The target is a DUF5069 domain-containing protein from Pelagicoccus.

Target sequence: MNIRLPSEKLFGIYHLGRFIDKAHLKNQGKLSEEYLASFCSPKGLDGLFIDFFKLDQEEFLEAVANSSDTARDQEIVSWVLSKVSEEQIEEWNEFAFNLGRPGTPSRERFEQVLPVKYPNLPPDFPGTVFEAIEADEKN

Starting minibinder: MDEKRKSMLKVADELEELLEEIKERLAKGEMSKEEIEEVKKDLKPDIGYYNENEKYLNPEEAKEFRRLIIRLFQLLSQ

The two are predicted to dock like this:
Amino acid sequence: MNIRLPSEKLFGIYHLGRFIDKAHLKNQGKLSEEYLASFCSPKGLDGLFIDFFKLDQEEFLEAVANSSDTARDQEIVSWVLSKVSEEQIEEWNEFAFNLGRPGTPSRERFEQVLPVKYPNLPPDFPGTVFEAIEADEKN
Amino acid sequence: MDEKRKSMLKVADELEELLEEIKERLAKGEMSKEEIEEVKKDLKPDIGYYNENEKYLNPEEAKEFRRLIIRLFQLLSQ
Repeated sequence: MNIRLPSEKLFGIYHLGRFIDKAHLKNQGKLSEEYLASFCSPKGLDGLFIDFFKLDQEEFLEAVANSSDTARDQEIVSWVLSKVSEEQIEEWNEFAFNLGRPGTPSRERFEQVLPVKYPNLPPDFPGTVFEAIEADEKN
Repeated sequence: MDEKRKSMLKVADELEELLEEIKERLAKGEMSKEEIEEVKKDLKPDIGYYNENEKYLNPEEAKEFRRLIIRLFQLLSQ
């Protein structure tokens, strides 16, 4: 299963590319059970993205389902830009980049999640959520 | 590489000209809903162009290119 990392920006927006890839696979019935179980979980990056931008999950899935195979990224970016501002994008990028970073408010909860979601990483993994996803998927 | 950057900067100039045109036409009440949607449709290729080529711009140039597109969508989505 080939999905972009959340640290890969699409139109300067973290996670959007990965979210599109997961939604597309879900619409095709090809998203793995592990990823499907967590899709749009309110505490995961998908759910945080939806909540931060005040988007509608079903509308997003429908937009991805209706998008063309050759222009999906630009069609979904267009949909996002009709609903969000540049200031929101900058705030999202700062929030998402630092999620789980040591010394931030999210760190304590992330350390509790690490052994459950990422059992092959050290329980004191020093990286962020982005870095944990990357490390887990490389292994 | 330098040609890609120069090409993007020319497109940014065109986007800035478009932004000023759209501001003027909206202020005069000269855009129908159909014309607004057509401009949004025509901006989609510029989104794709940015996505493929932003790496050839320095950070401020890339931010300005993106800002122009975002500003156009903000105006057209009022």

All structures and outcomes here are computed predictions, not experimental measurements.

The first mutant changes the binder's Y to F at position 50 and Q to H at position 74. Y50, on helix 2, rests against target F11, while Q74, on helix 3, grazes target S85 and E86. With only these differences, does binding remain the same?

Prediction: No, it decreases, so the starting design remains the incumbent, the best so far and the basis for the next mutant. F50 still meets target F11, and H74 grazes target L81 and S85. These similar contacts do not reveal which mutation is costly.

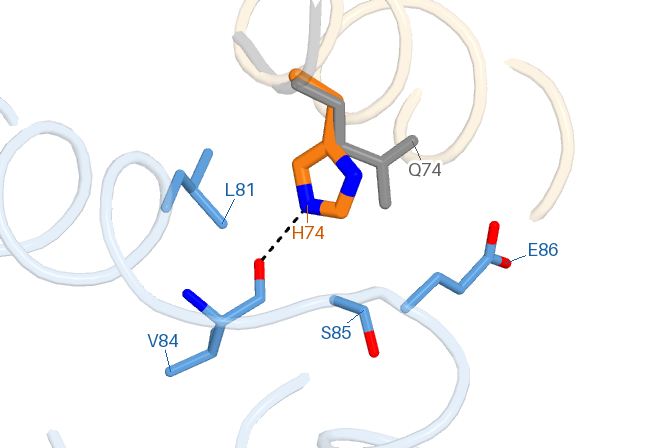
Q to H at binder position 74 near target L81, V84, S85 and E86, with the old side chain gray, the new one orange and target residues blue. These views use one predicted model apiece and draw its polar contacts as dashes; some don't hold up in repeat predictions, and the text doesn't count them.

Binder I69, on helix 3, also lies against target F11. How does I to V at position 69 affect the favourability of binding?

Prediction: It is essentially unaffected, and the incumbent stays. V69 still reaches target F11, suggesting that isoleucine's extra carbon is dispensable.

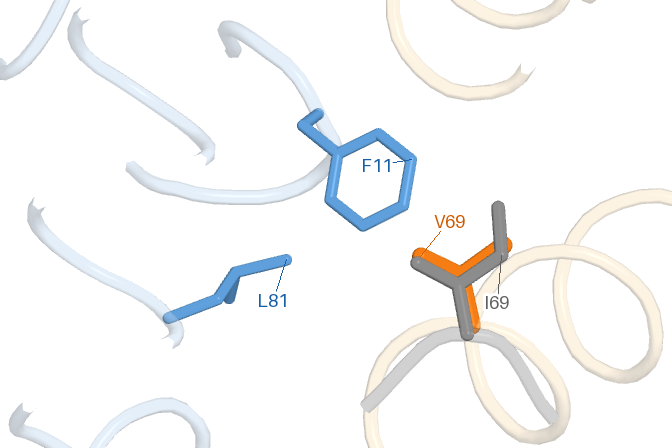
I to V at binder position 69, with target F11 and L81.

On helix 2, binder K44 touches target S78 and Y50 touches target F11. True or false: K to Y at position 44, together with Y to F at position 50, boosts affinity?

Prediction: False; affinity falls. Y44 trades target S78 for Q74 and E75, while F50 keeps its partner. Elsewhere, binder R66 gains a salt bridge to target E86 and binder I70 loses target F11, among other shifts. Both mutants containing F50 fare worse, but neither isolates it.

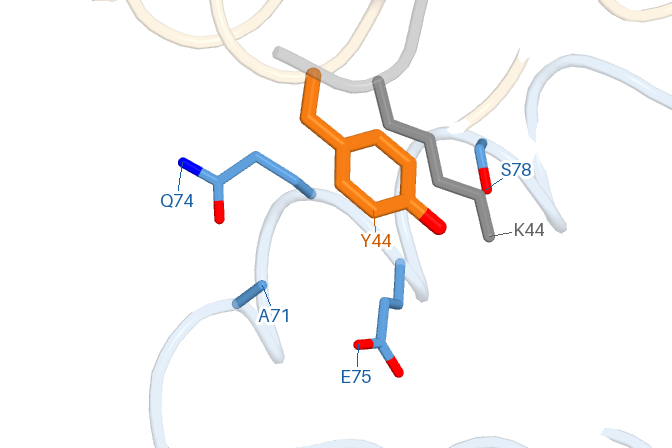
K to Y at binder position 44, with target A71, Q74, E75 and S78.

Binder N51, on helix 2, touches target F11 and hydrogen-bonds to its backbone. Does N to Y at position 51 push affinity up or down?

Prediction: Sharply down. No reliable bound arrangement emerges. A bulky ring probably cannot fit where the small amide approaches the target's loop.

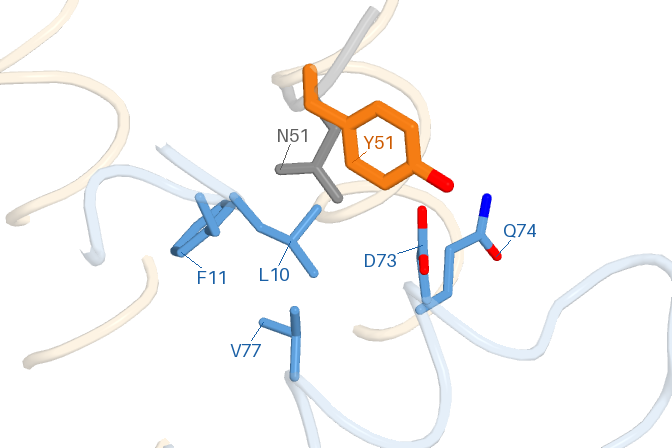
N to Y at binder position 51, with target L10, F11, D73, Q74 and V77.

Binder I47, on helix 2, nestles among target F11, Q74, V77 and S78. Binder R66, on helix 3, touches target F11 and G12 and hydrogen-bonds to the G12 backbone. Does binding stay the same with I to M at position 47 and R to K at position 66?

Prediction: No, it decreases greatly, and the binder cannot be placed with confidence. Flexible methionine may fit less snugly, and lysine may miss arginine's hydrogen bond, but their effects cannot be separated.

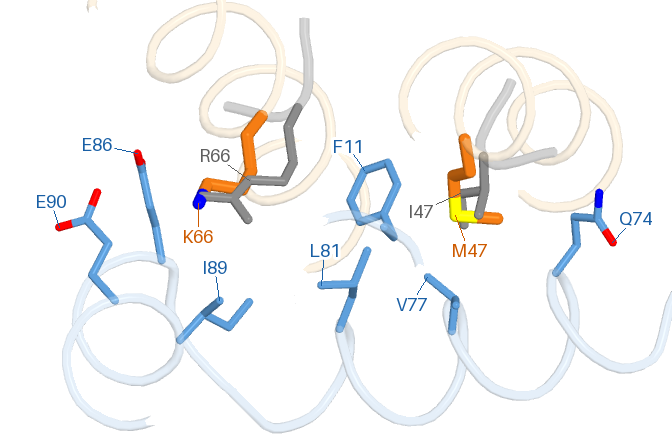
I to M at binder position 47 and R to K at position 66, with target residues including F11, Q74, V77 and E86.

On helix 3, binder K63 only brushes target E86 and E90, while R66 holds target F11 and G12. How is binding affected by K to R at position 63 and R to V at position 66?

Prediction: It becomes less favourable. R63 finds no steady partner, and V66 keeps target F11 but loses G12. Binder N51 also loses its hydrogen bond, and binder R67 and I70 lose target E86 and F11, respectively. Valine's short reach is a plausible cause, though it is not tested alone.

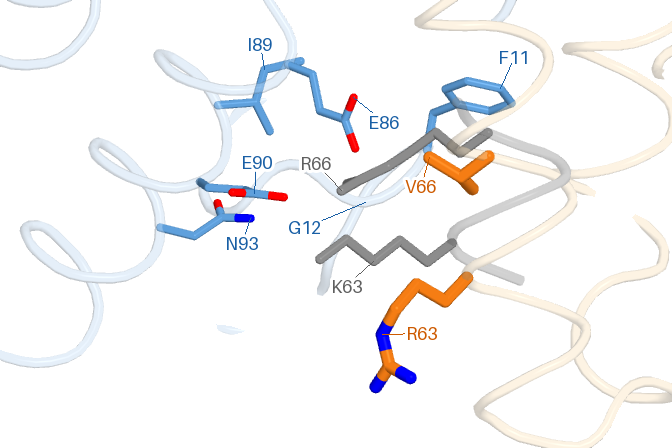
K to R at binder position 63 and R to V at position 66, with target residues including F11, G12, E86 and E90.

Binder K40, on helix 2, makes only glancing contact with target S82. True or false: K to Y at position 40 raises affinity?

Prediction: False; affinity drops steeply. Y40 likewise just brushes target S82, and binder R66 gains a salt bridge to target E86. The contacts do not explain the loss.

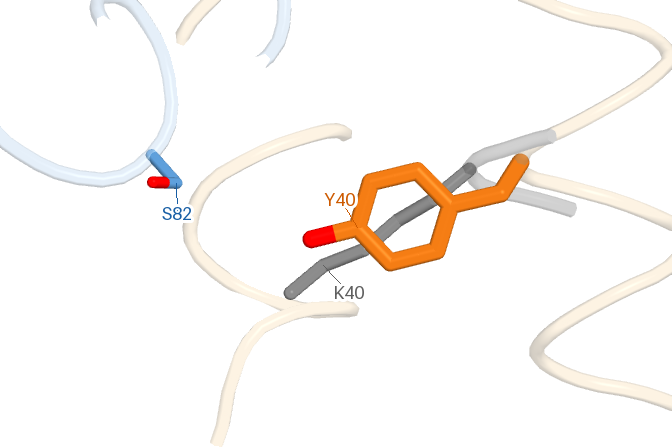
K to Y at binder position 40, with target S82.

The incumbent's I47 sits against target F11, Q74, V77 and S78. Which way would you expect I to T at position 47 to move affinity?

Prediction: Down. T47 retains target F11 and V77 but loses Q74 and S78. The smaller, more polar threonine probably underfills this partly hydrophobic site.

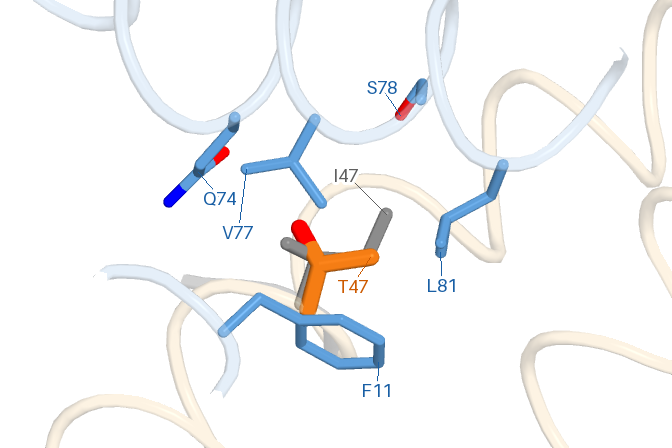
I to T at binder position 47, with target F11, Q74, V77, S78 and L81.

Binder G48, on helix 2, scarcely meets target Q74. If G to S at position 48 is the only mutation, does binding remain the same?

Prediction: No, it decreases, even though S48 hydrogen-bonds to target Q74. The bond may not repay the cost of displacing water or of crowding a spot that had no side chain.

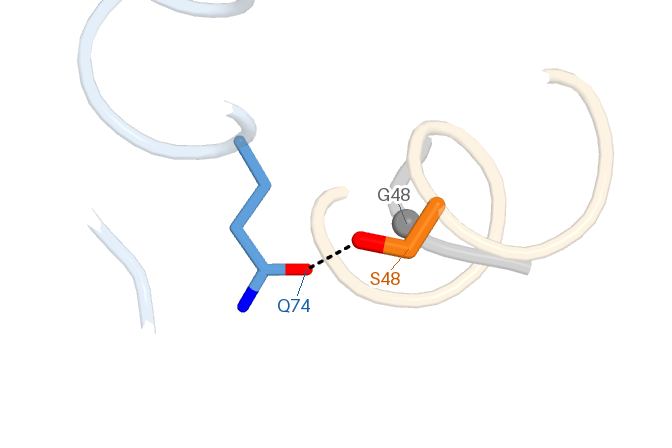
G to S at binder position 48, with target Q74.

The binder's own Q74 lightly touches target S85 and E86. What does Q to N at position 74 do to the favourability of binding?

Prediction: It stays about level, and the incumbent is kept. N74 hydrogen-bonds to the backbone of target L81 and V84, perhaps merely replacing comparable bonds to water.

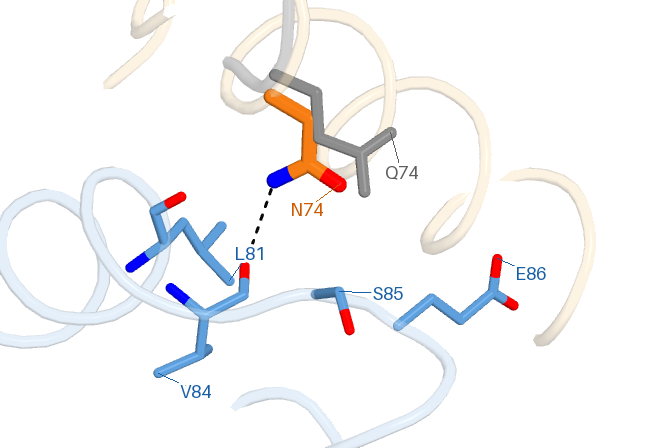
Q to N at binder position 74, with target L81, V84, S85 and E86.

Binder I47 contacts target F11, Q74, V77 and S78, while binder I70, on helix 3, contacts target F11, L81 and E86. True or false: I to G at position 47 plus I to T at position 70 boosts affinity?

Prediction: False; affinity falls greatly, and no convincing complex emerges. Glycine removes a well-packed side chain and tends to destabilise helices. That is a likely cause, since even threonine at position 47 is unfavourable, but the pair cannot prove it.

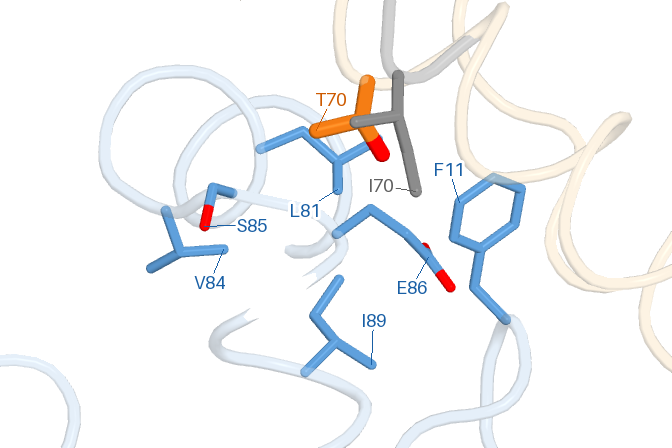
I to T at binder position 70, with target F11, L81, V84, S85, E86 and I89.

Binder E60, on helix 3, has no lasting target contact, whereas I70 meets target F11, L81 and E86. Do E to A at position 60 and I to T at position 70 push affinity up or down?

Prediction: Up, by a large margin, and this mutant becomes the incumbent. T70 keeps target L81 and E86 but leaves F11, and binder N51 loses its hydrogen bond, so the contacts do not account for the gain. Threonine may suit the charged neighbour E86 better, or removing binder E60 may ease repulsion from target E86 and E90. Neither mutation can be credited alone.

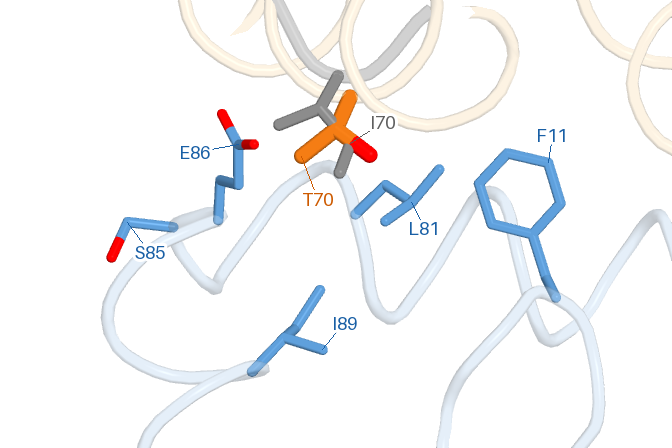
I to T at binder position 70, with target F11, L81, S85, E86 and I89.

In the new incumbent, G48 still only grazes target Q74. In this setting, does G to S at position 48 leave binding unchanged?

Prediction: No, it decreases again. S48 both hydrogen-bonds to and presses against target Q74. A loss in both backgrounds suggests that this close approach suits glycine better.

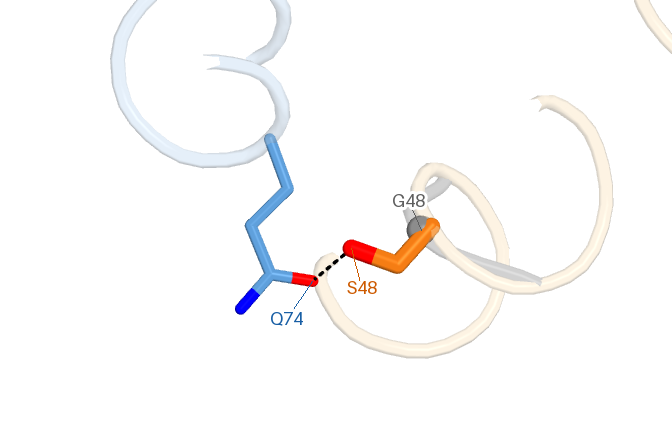
G to S at binder position 48, with target Q74.

Binder Q74 now rests against target S85. How does Q to V at position 74 affect the favourability of binding?

Prediction: It goes down. V74 still meets target S85, so the contacts offer little explanation. Valine may be a poorer match for this polar edge, and it is less at home in a helix than glutamine.

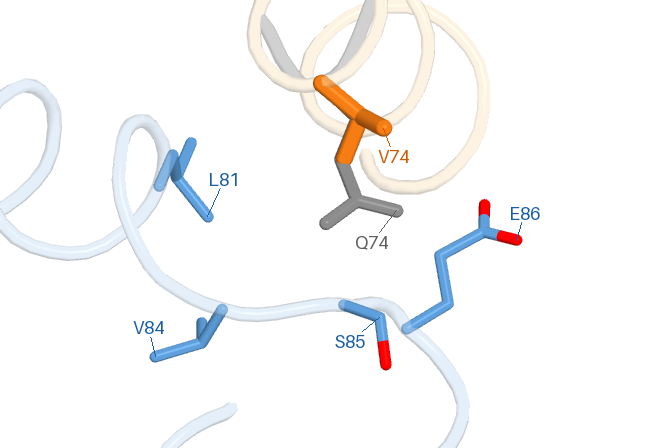
Q to V at binder position 74, with target L81, V84, S85 and E86.

Binder K44 leans on target S78. True or false: K to I at position 44 increases affinity?

Prediction: True, affinity rises, and I44 joins A60 and T70 in the incumbent. It keeps target S78 and adds Q74 and E75. The compact, branched side chain probably lies more snugly along the target helix than lysine does, whereas the earlier tyrosine, tested in a pair, gives up target S78.

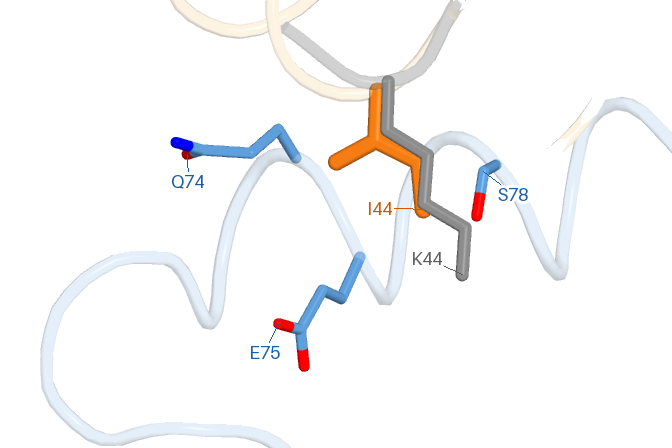
K to I at binder position 44, with target Q74, E75 and S78.

Binder F73, on helix 3, covers target S78 and L81. In your view, does F to H at position 73 send affinity up or down?

Prediction: Neither, it seems, so the incumbent keeps F73. H73 preserves both contacts and adds a hydrogen bond to target S78, which may just offset the loss of hydrophobic surface.

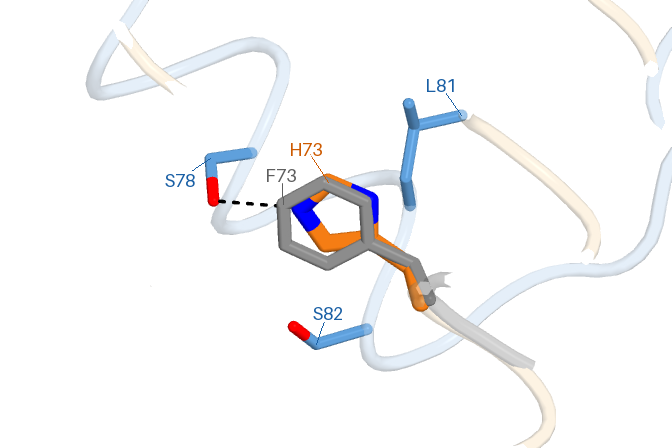
F to H at binder position 73, with target S78, L81 and S82.

Binder I69 still abuts target F11. If I to M at position 69 is the only difference from the incumbent, does binding remain the same?

Prediction: No, it decreases. M69 keeps target F11, binder N51 regains its hydrogen bond, and binder K63 reaches target E86 and E90. However, binder I44 loses target E75 and S78, and binder R66 no longer packs against target G12. Since the shorter valine is tolerated, methionine's length may be nudging the binder out of position.

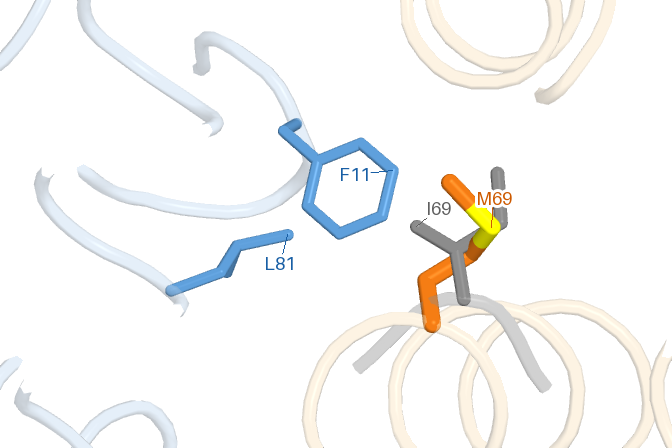
I to M at binder position 69, with target F11 and L81.

The best design overall carries K to I at position 44, E to A at position 60 and I to T at position 70. Its interface is modelled with confidence, and its predicted binding is far better than that of the starting design.

Final sequence: MDEKRKSMLKVADELEELLEEIKERLAKGEMSKEEIEEVKKDLIPDIGYYNENEKYLNPAEAKEFRRLITRLFQLLSQ

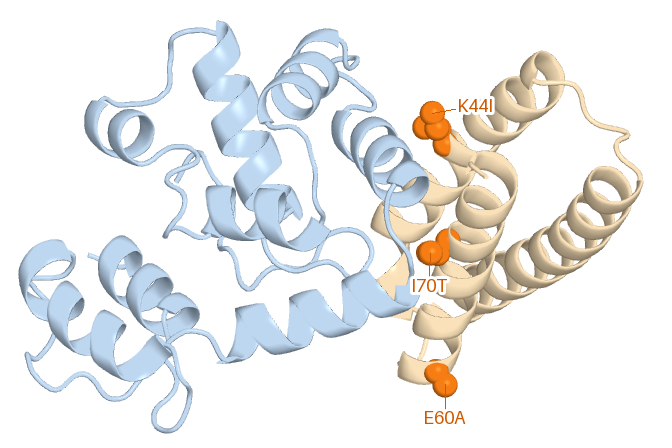
The final complex, with the target pale blue, the binder pale orange and the side chains that differ from the start as orange spheres.

The predictions favour a binder that surrounds target F11 and lies along the target helix from Q74 to S82. Binder I47, Y50, R66 and I69 gather around F11, while I44, I47 and F73 share target S78. Branched hydrophobic side chains suit positions 44, 47 and 69: isoleucine at the first two, and isoleucine or valine at the third. Position 73 accepts either a phenylalanine or a histidine ring. Y50 and R66 are worth keeping, although their replacements are tested only in pairs.

Toward the target's acidic patch, the favoured binder is more polar. Its T70 and R67 meet target E86, its K63 forms a salt bridge with target E90, and its Q74 rests on target S85. T70 is favoured in combination with A60, and an amide at binder position 74 fares better than valine.

The predictions argue against shrinking binder I47, placing tyrosine at position 40 or 51, putting methionine at 69, or replacing G48 with serine. New hydrogen bonds from binder positions 48, 73 and 74 bring no predicted gain, so on this target a close fit appears to matter more than an extra polar bond.